# Side-chain swaps in a minibinder against ribosome-binding factor A

The site on bacterial ribosome-binding factor A posed a problem of mixed chemistry. Aromatic and aliphatic side chains lay among charged ones and exposed backbone groups, so a binder had to cover greasy surface while accommodating its polar neighbors.

Target sequence: MKYKRATQVAEEMKRDITDIIANEVRDPRMGFITVTGVELADDLRYGKVFISIFEDEARQRQCLDGLNSAKGFIRRELGRRLGLRFTPEFDFHIDKSIAEGDKIDRLLHQIAKEKAPHEPA

Starting binder, 66 residues: SKEEEIKKLRKRIQTIMMNKHNAQKRYQEERAEGSSKEVLDRIIKRIKDLYAELVELVAKTRELEQ

Predicted starting complex, target first:
């Protein structure tokens, strides 16, 4: 029965990193970013931080570059919030778990066009 | 203030992005379980509404930040 488990720490990282990105990072390349998940090793030493970026494809590369430039700062702020003896190392990954979500977005775009205000209902 | 409004908007945008992500995952799960068209259409409507709000708030935020 152990404690403060990887899943609990991962959820704290998700919240903390989301907030740090919103409130503490000052990089014009950042865009509109949220953290969708964190996978953390059982020993709490390494994690993958999955992100979603509300930008076009060309701009997403700039956003990821901004995040990577701020990684040291983000990790330092995370350490202050977690209070663990060692702050996990982590890398950012664009969340591709919703690969078929691009299809849903395209369907929603099509639906929005079909319901354009200029069409009689 | 302007800076306070931008901060609130960016935090709201993050929340909506997460809610949209979760709704998309729920759609995939419900579809894989063979859920009814009515259930799937409800989730699609939620995703559509979240997306429309995102577009609006992002545009507003960009206007304020210029």

All structures and outcomes here came from a prediction model, and real binding may differ. The binder met the target with two helices. Each variant carried swaps in the binder and was compared with the baseline, the best design up to that point.

## Lysine 48 to leucine, leucine 54 to arginine, threonine 61 to glutamine

The predicted effect on binding was strongly unfavorable, and no reliable pose emerged. In the baseline, these second-helix residues had rested on the target's Leu108 and Ile111, Phe54, and Phe32, respectively. Putting arginine's charge against Phe54 may have been costly, but the swaps were not separated.

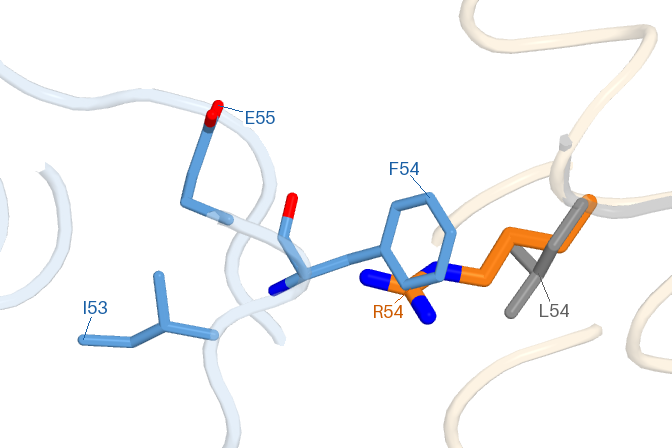
Leucine 54 to arginine, overlaid on the baseline pose near target Ile53, Phe54 and Glu55, with the old side chain gray, the new one orange and target residues blue. In every panel, a dashed line is a polar contact in that particular model; some don't hold up in repeat predictions, and the text doesn't count them.

## Isoleucine 13 to valine, glutamine 14 to glutamate, histidine 21 to methionine, glutamine 24 to tyrosine

This variant was predicted to perform far worse than the baseline. Binder Gln14 had hydrogen-bonded to the backbone of target Thr18 and Ile33. Glutamate, lacking the amide donor, made neither bond, a plausible source of the loss. Val13 and Met21 kept their predecessors' partners, while Tyr24 left target Ile98 for Ser97 and Gly101.

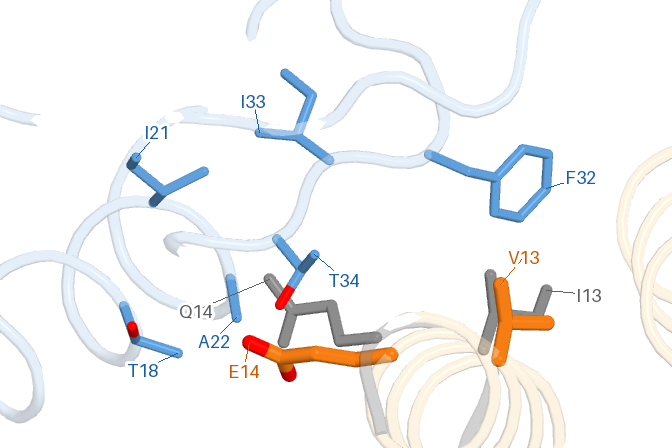
Glutamine 14 to glutamate and isoleucine 13 to valine, near target Thr18, Phe32, Ile33 and Thr34.

## Glutamine 14 to asparagine, histidine 21 to threonine, lysine 25 to methionine

Built from the same baseline, this was the weaker predicted binder. Asn14 hydrogen-bonded to target Ile33 and Thr34 but missed the Thr18 backbone, perhaps because it was a carbon shorter. Thr21 still touched target Thr36 and Ile98, and Met25 stayed on Ile98.

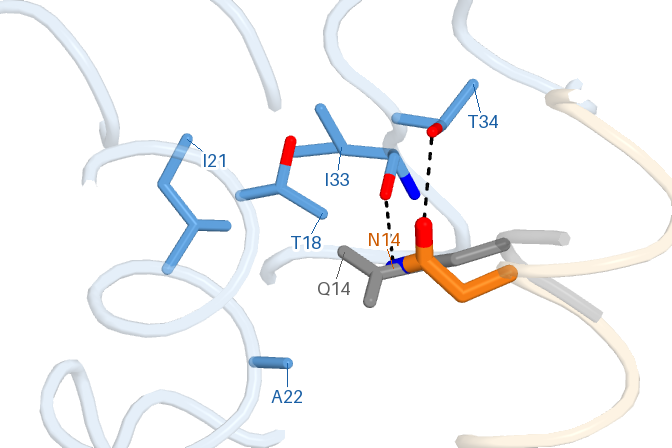
Glutamine 14 to asparagine, near target Thr18, Ile33 and Thr34.

## Lysine 7 to histidine, methionine 17 to leucine, methionine 18 to histidine, lysine 48 to valine

These swaps appeared unfavorable to predicted binding. Binder Met17 had spread across target Phe32, Ile33, Thr34, Ser52, Ile53 and Phe54, whereas branched leucine reached only Thr34 and Phe54. His18 gave up target Lys14 and Thr36, and Val48 gave up Ile111. The lost packing probably outweighed a new hydrogen bond from His7 to target Asn23.

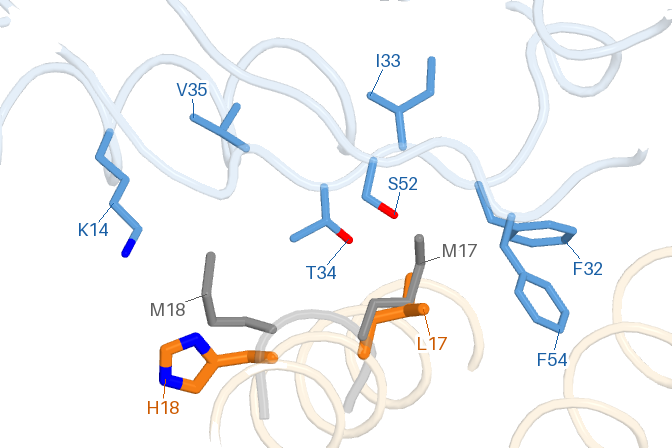
Methionine 17 to leucine and methionine 18 to histidine, near target Lys14, Phe32, Thr34 and Phe54.

## Lysine 11 to glycine, valine 58 to isoleucine, threonine 61 to serine

The computed effect was strongly unfavorable, with the binder's placement left uncertain. Binder Lys11 had only grazed target Asp19, while Val58 and Thr61 had lain against target Phe32. Glycine may have loosened the first helix, and serine removed a methyl group beside the ring, but neither explanation was isolated.

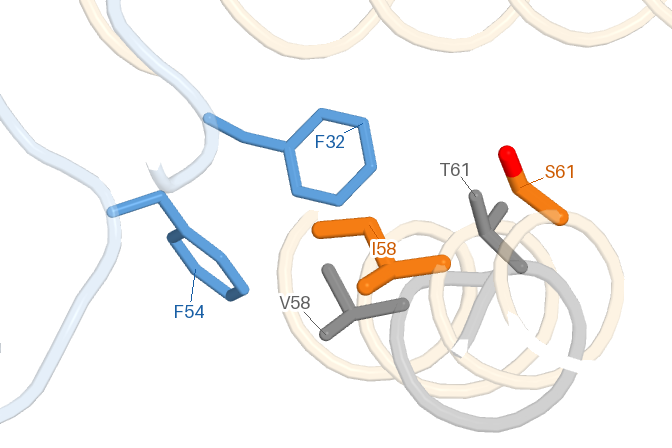
Valine 58 to isoleucine and threonine 61 to serine, near target Phe32 and Phe54.

## Glutamine 24 to glutamate

This variant was predicted to outperform the baseline, and it took its place. Glu24 kept the packing on target Ile98, but lost a hydrogen bond to the Gly101 backbone and brought a negative charge near Asp105. The contacts did not account for the gain.

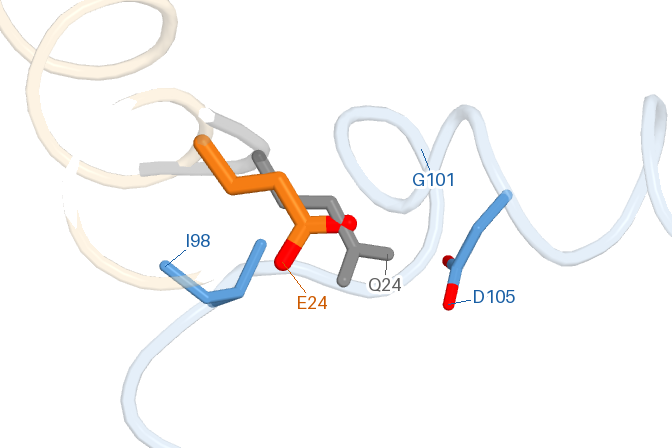
Glutamine 24 to glutamate, near target Ile98, Gly101 and Asp105.

## Arginine 10 to lysine, methionine 17 to valine, threonine 61 to histidine

Made from the Glu24 baseline, this was a much weaker binder in the model and found no dependable pose. All three original residues had touched target Phe32, and Arg10 had also bonded to the backbone of target Gly31. Short, branched valine was unlikely to fill the space that Met17 had occupied, though the other swaps may have contributed.

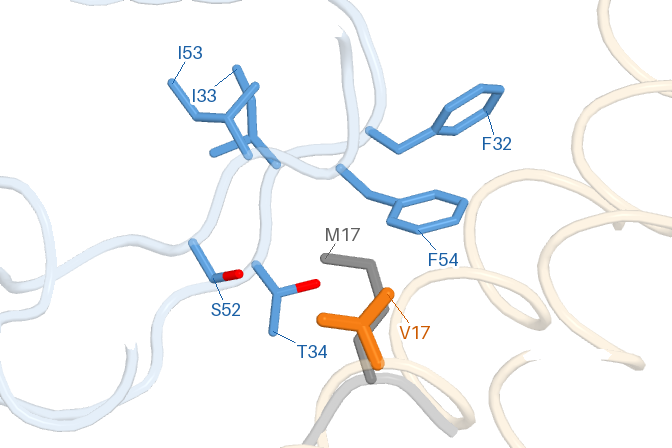
Methionine 17 to valine, amid target Phe32, Ile33, Thr34, Ser52, Ile53 and Phe54.

## Arginine 10 to leucine, glutamate 24 to leucine, valine 55 to lysine

Together these swaps favored predicted binding, and all three entered the baseline. The pose shifted. Leu10 gave up the bond to target Gly31 and packed on Ala22, Arg26 and Phe32. Leu24 removed the like-charge pairing with target Asp105 and touched Ile98 and Leu108, while Lys55 settled on target Phe54.

Binder Glu65 also gained a salt bridge to target Arg26, and binder Lys20 lost its bridge to Asp105. Broader nonpolar packing and less repulsion could explain the improvement, but no single swap earned the credit.

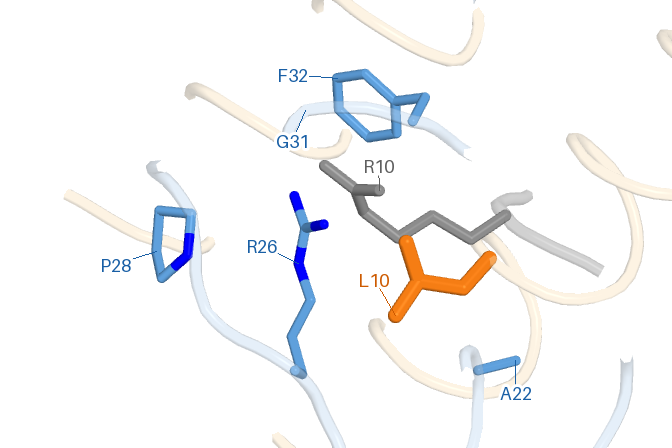
Arginine 10 to leucine, near target Ala22, Arg26, Gly31 and Phe32.

## Lysine 11 to glycine

The expected effect on binding was strongly unfavorable. In this baseline, binder Lys11 formed a salt bridge with target Asp19, which glycine could not replace. Nearby, binder Lys7 lost target Asn23, Gln14 lost its bond to target Thr18, and Met18 lost target Lys14. That spread suggested a loosened stretch of helix as well as a missing charge, consistent with the earlier Gly11 variant.

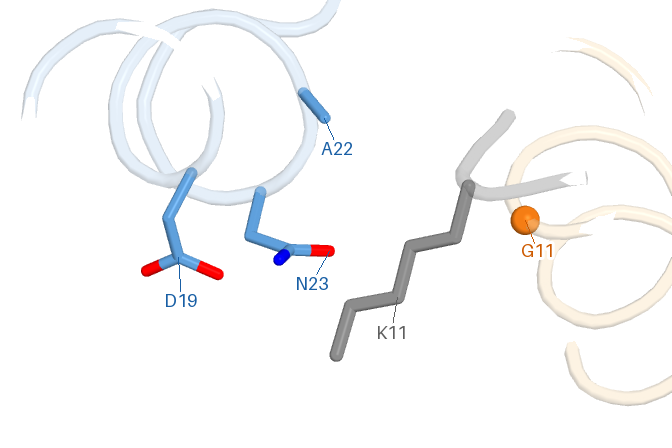
Lysine 11 to glycine, near target Asp19, Ala22 and Asn23.

## Lysine 25 to leucine

This variant was predicted to perform about on par with the baseline and was not kept. Both side chains packed on target Ile98, suggesting that lysine's hydrocarbon stem already supplied what leucine offered.

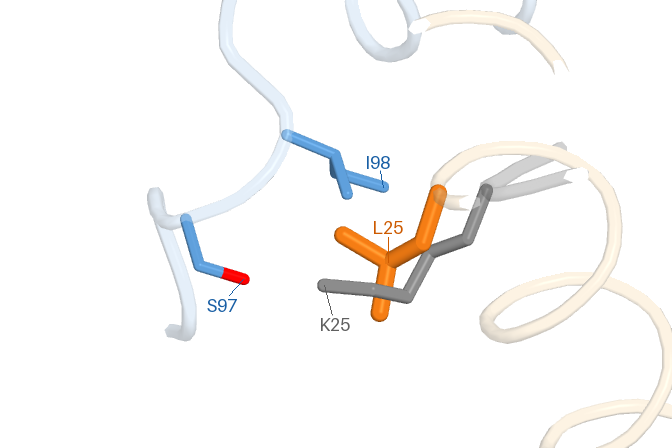
Lysine 25 to leucine, beside target Ser97 and Ile98.

## Valine 58 to alanine

The resulting binder was neither clearly stronger nor weaker in the model, so valine stayed. Alanine still touched target Phe32 and Phe54. A methyl group was apparently enough between those rings.

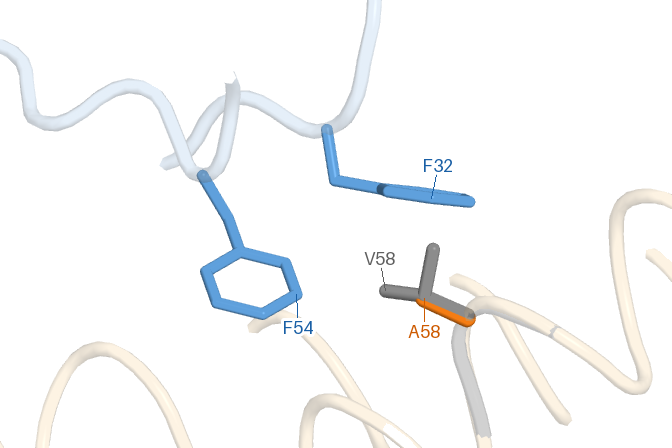
Valine 58 to alanine, beside target Phe32 and Phe54.

## Leucine 24 to glutamate, isoleucine 44 to valine, valine 58 to leucine, arginine 62 to tyrosine

These swaps looked highly unfavorable to predicted binding, and the model could not place the binder with confidence. Tyrosine removed the charge with which binder Arg62 had paired with target Glu55. Val44 shortened a side chain that had touched target Leu107, and Leu58 added bulk by target Phe32 and Phe54. Glutamate 24 had helped in an earlier setting, so it could not simply be blamed.

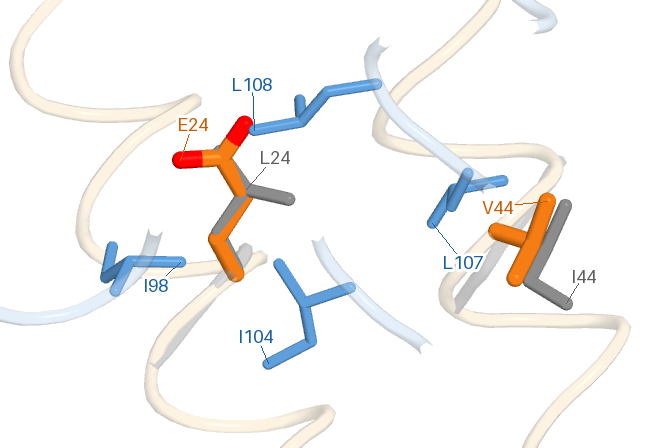
Leucine 24 to glutamate and isoleucine 44 to valine, overlaid on the baseline pose near target Ile98, Ile104, Leu107 and Leu108.

## Lysine 11 to asparagine, glutamine 14 to methionine, lysine 25 to glutamate, lysine 55 to alanine

The modelled effect was strongly unfavorable, again without a trustworthy pose. Asn11 lacked the charge to pair with target Asp19, and Met14 had no side-chain donor for the Thr18 and Ile33 backbone. Those changes may have unseated the first helix, although the lysines on target Ile98 and Phe54 were replaced too.

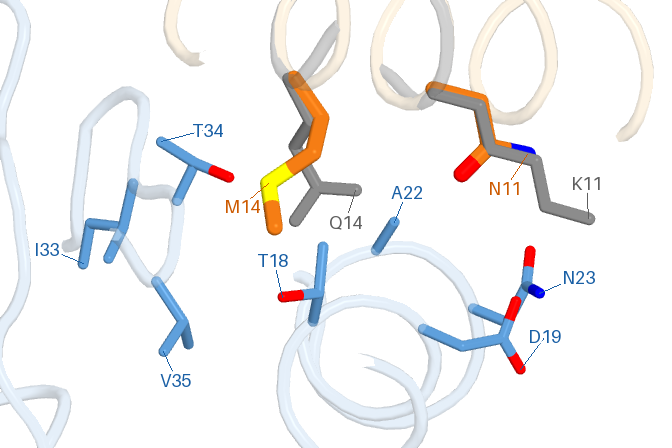
Glutamine 14 to methionine and lysine 11 to asparagine, overlaid on the baseline pose near target Thr18, Asp19, Ile33 and Thr34.

## Tyrosine 27 to arginine, arginine 42 to serine, lysine 48 to isoleucine, leucine 54 to isoleucine

This variant was predicted to perform better than the baseline, and all four swaps were carried forward. Ile48 packed on target Leu108, where lysine had touched Ile111 and paired with Glu114. Ile54 stayed on target Phe54. Arg27 only brushed target Glu100 and Ile104, and position 42 had no lasting target contact before or after.

Elsewhere, binder Lys20 regained its salt bridge to target Asp105, binder Arg31 formed one with Glu100, and binder Leu24 reached Ile104. The gain may have come from this wider settling against the target's C-terminal region.

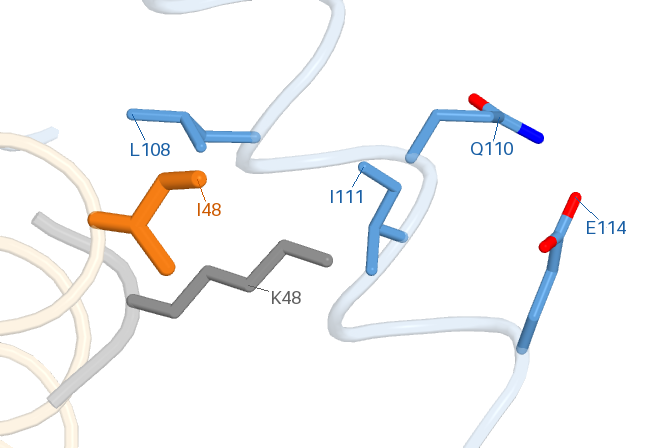
Lysine 48 to isoleucine, near target Leu108, Ile111 and Glu114.

## Lysine 7 to alanine, leucine 10 to lysine, isoleucine 47 to threonine

Built on that new baseline, this was a far weaker predicted binder. Ala7 lost target Asn23. Lys10 kept target Phe32 but left Arg26, possibly because their charges repelled. Thr47 lost a faint contact with target Ile104 and Leu108, and the bridge from binder Arg31 to target Glu100 also disappeared.

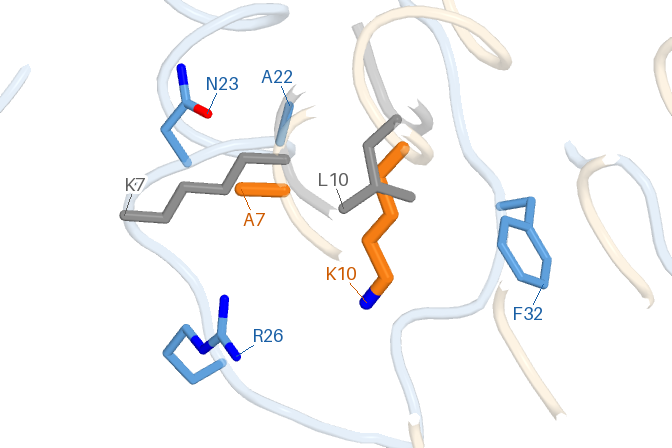
Leucine 10 to lysine and lysine 7 to alanine, near target Asn23, Arg26 and Phe32.

## Leucine 10 to isoleucine, lysine 20 to arginine, isoleucine 47 to valine, isoleucine 48 to valine

In the model, these swaps worked against binding. Ile10 touched target Ala22 and Arg26 but left Phe32. Arg20 kept its charge yet lost the bridge to target Asp105, and neither valine held a target contact. Shape and reach seemed to matter even where the chemistry was conserved.

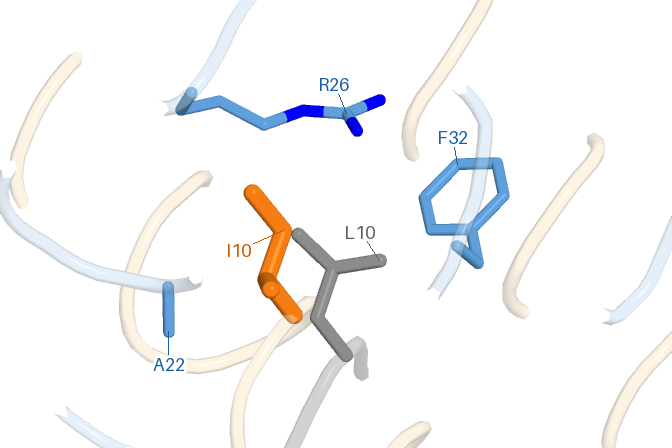
Leucine 10 to isoleucine, near target Ala22, Arg26 and Phe32.

## Leucine 10 to arginine, glutamine 14 to asparagine, methionine 18 to leucine, valine 58 to lysine

The predicted effect was strongly unfavorable. Arg10 recovered its bond to target Gly31, and Lys58 paired with target Glu55 and bonded to the Phe54 backbone. However, Asn14 missed target Thr18, Leu18 only skimmed target Lys14 and Thr36, and binder Lys11 lost its bridge to Asp19. The added polar contacts apparently could not offset a poorer fit along the first helix.

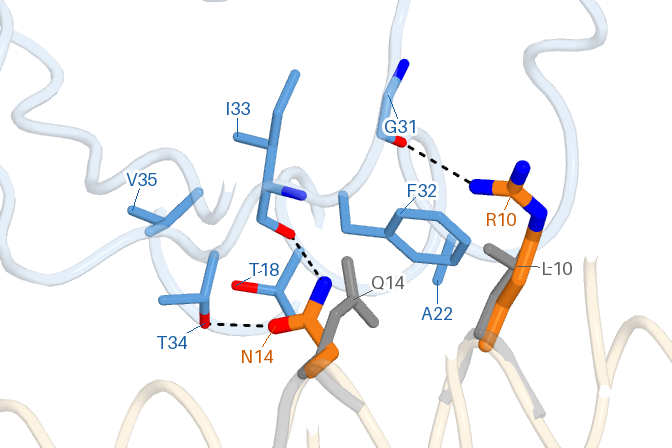
Glutamine 14 to asparagine and leucine 10 to arginine, near target Thr18, Gly31, Phe32, Ile33 and Thr34.

## Histidine 21 to methionine

This variant was predicted to fall far below the baseline. Binder His21 had spanned target Thr36 and Ile98, whereas methionine touched only Thr36. Binder Gln28 also lost Ile98 and its bond to the Ala99 backbone. The rigid ring may have helped seat this target loop, though Ile98 contact alone was not the whole explanation, since earlier Met21 and Thr21 variants had kept it and still fared worse.

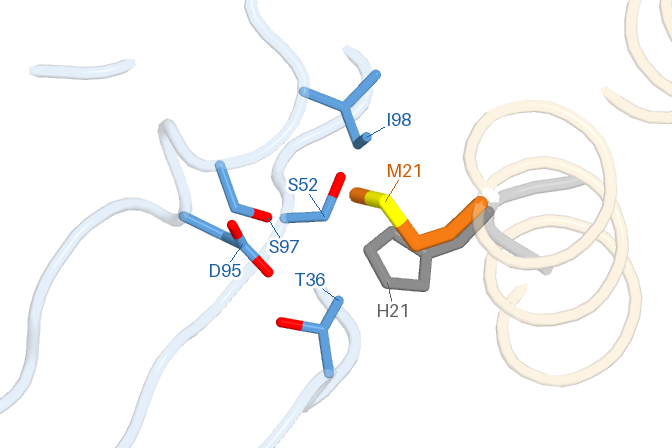
Histidine 21 to methionine, near target Thr36, Ser97 and Ile98.

## Glutamine 14 to asparagine, lysine 20 to tyrosine, serine 42 to arginine

Relative to the baseline, this was a much weaker predicted binder. Asn14 again bonded to target Ile33 and Thr34 but missed Thr18. Tyr20 lost the pairing with target Asp105, and Arg42 made no stable target contact. The binder's bridges to target Asp19 and Glu100 vanished too, suggesting a disturbance along much of the first helix.

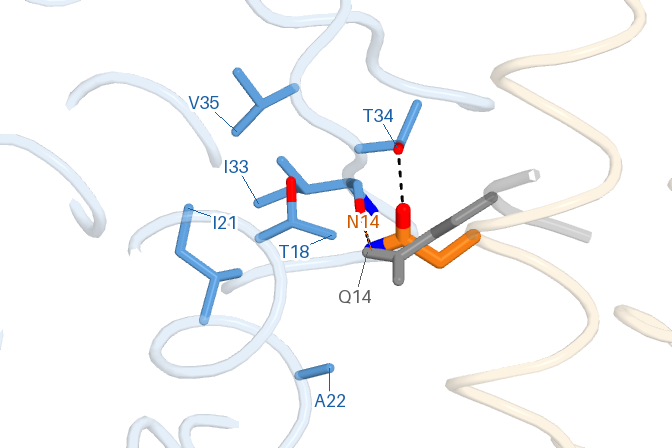
Glutamine 14 to asparagine, near target Thr18, Ile33 and Thr34.

## What the target wants from a binder

The best design carried Leu10, Leu24, Arg27, Ser42, Ile48, Ile54 and Lys55. It was predicted to bind far better than the start, with a confidently modelled interface.

Final binder: SKEEEIKKLLKRIQTIMMNKHNALKRRQEERAEGSSKEVLDSIIKRIIDLYAEIKELVAKTRELEQ

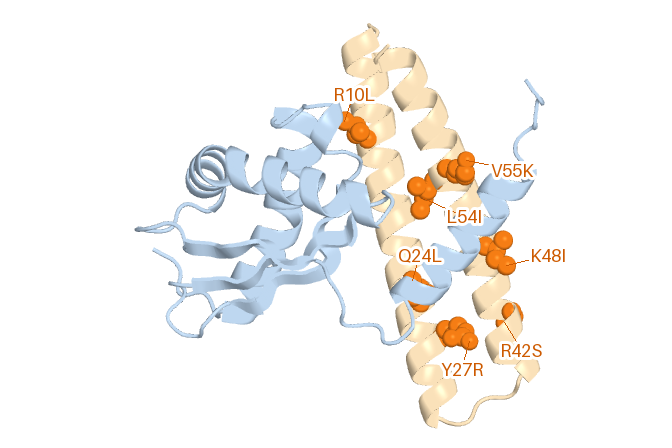
The whole final complex, with the target pale blue, the binder pale orange and side chains that differ from the start as orange spheres.

The predictions favored a nonpolar center over target Phe32 and Phe54, with long, flexible Met17 supported by binder Leu10, Ile13, Ile54 and Val58. Alanine sufficed at position 58. Binder Met18 covered target Lys14 and Thr36, while Leu24 and Ile48 met target Ile98, Ile104 and Leu108.

Around that center, they favored polar groups with the right reach: binder Gln14 for the backbone of target Thr18 and Ile33, and His21 between Thr36 and Ile98. Binder Lys11, Lys20, Arg31 and Arg62 supplied positive charges for target Asp19, Asp105, Glu100 and Glu55, respectively.

The clearest things to avoid were glycine at binder position 11 and methionine at 21, each a large predicted loss by itself. Replacing Gln14 or Met17, or enlarging residue 58, always accompanied a predicted loss, but only in combination with other swaps, so those cautions were less certain.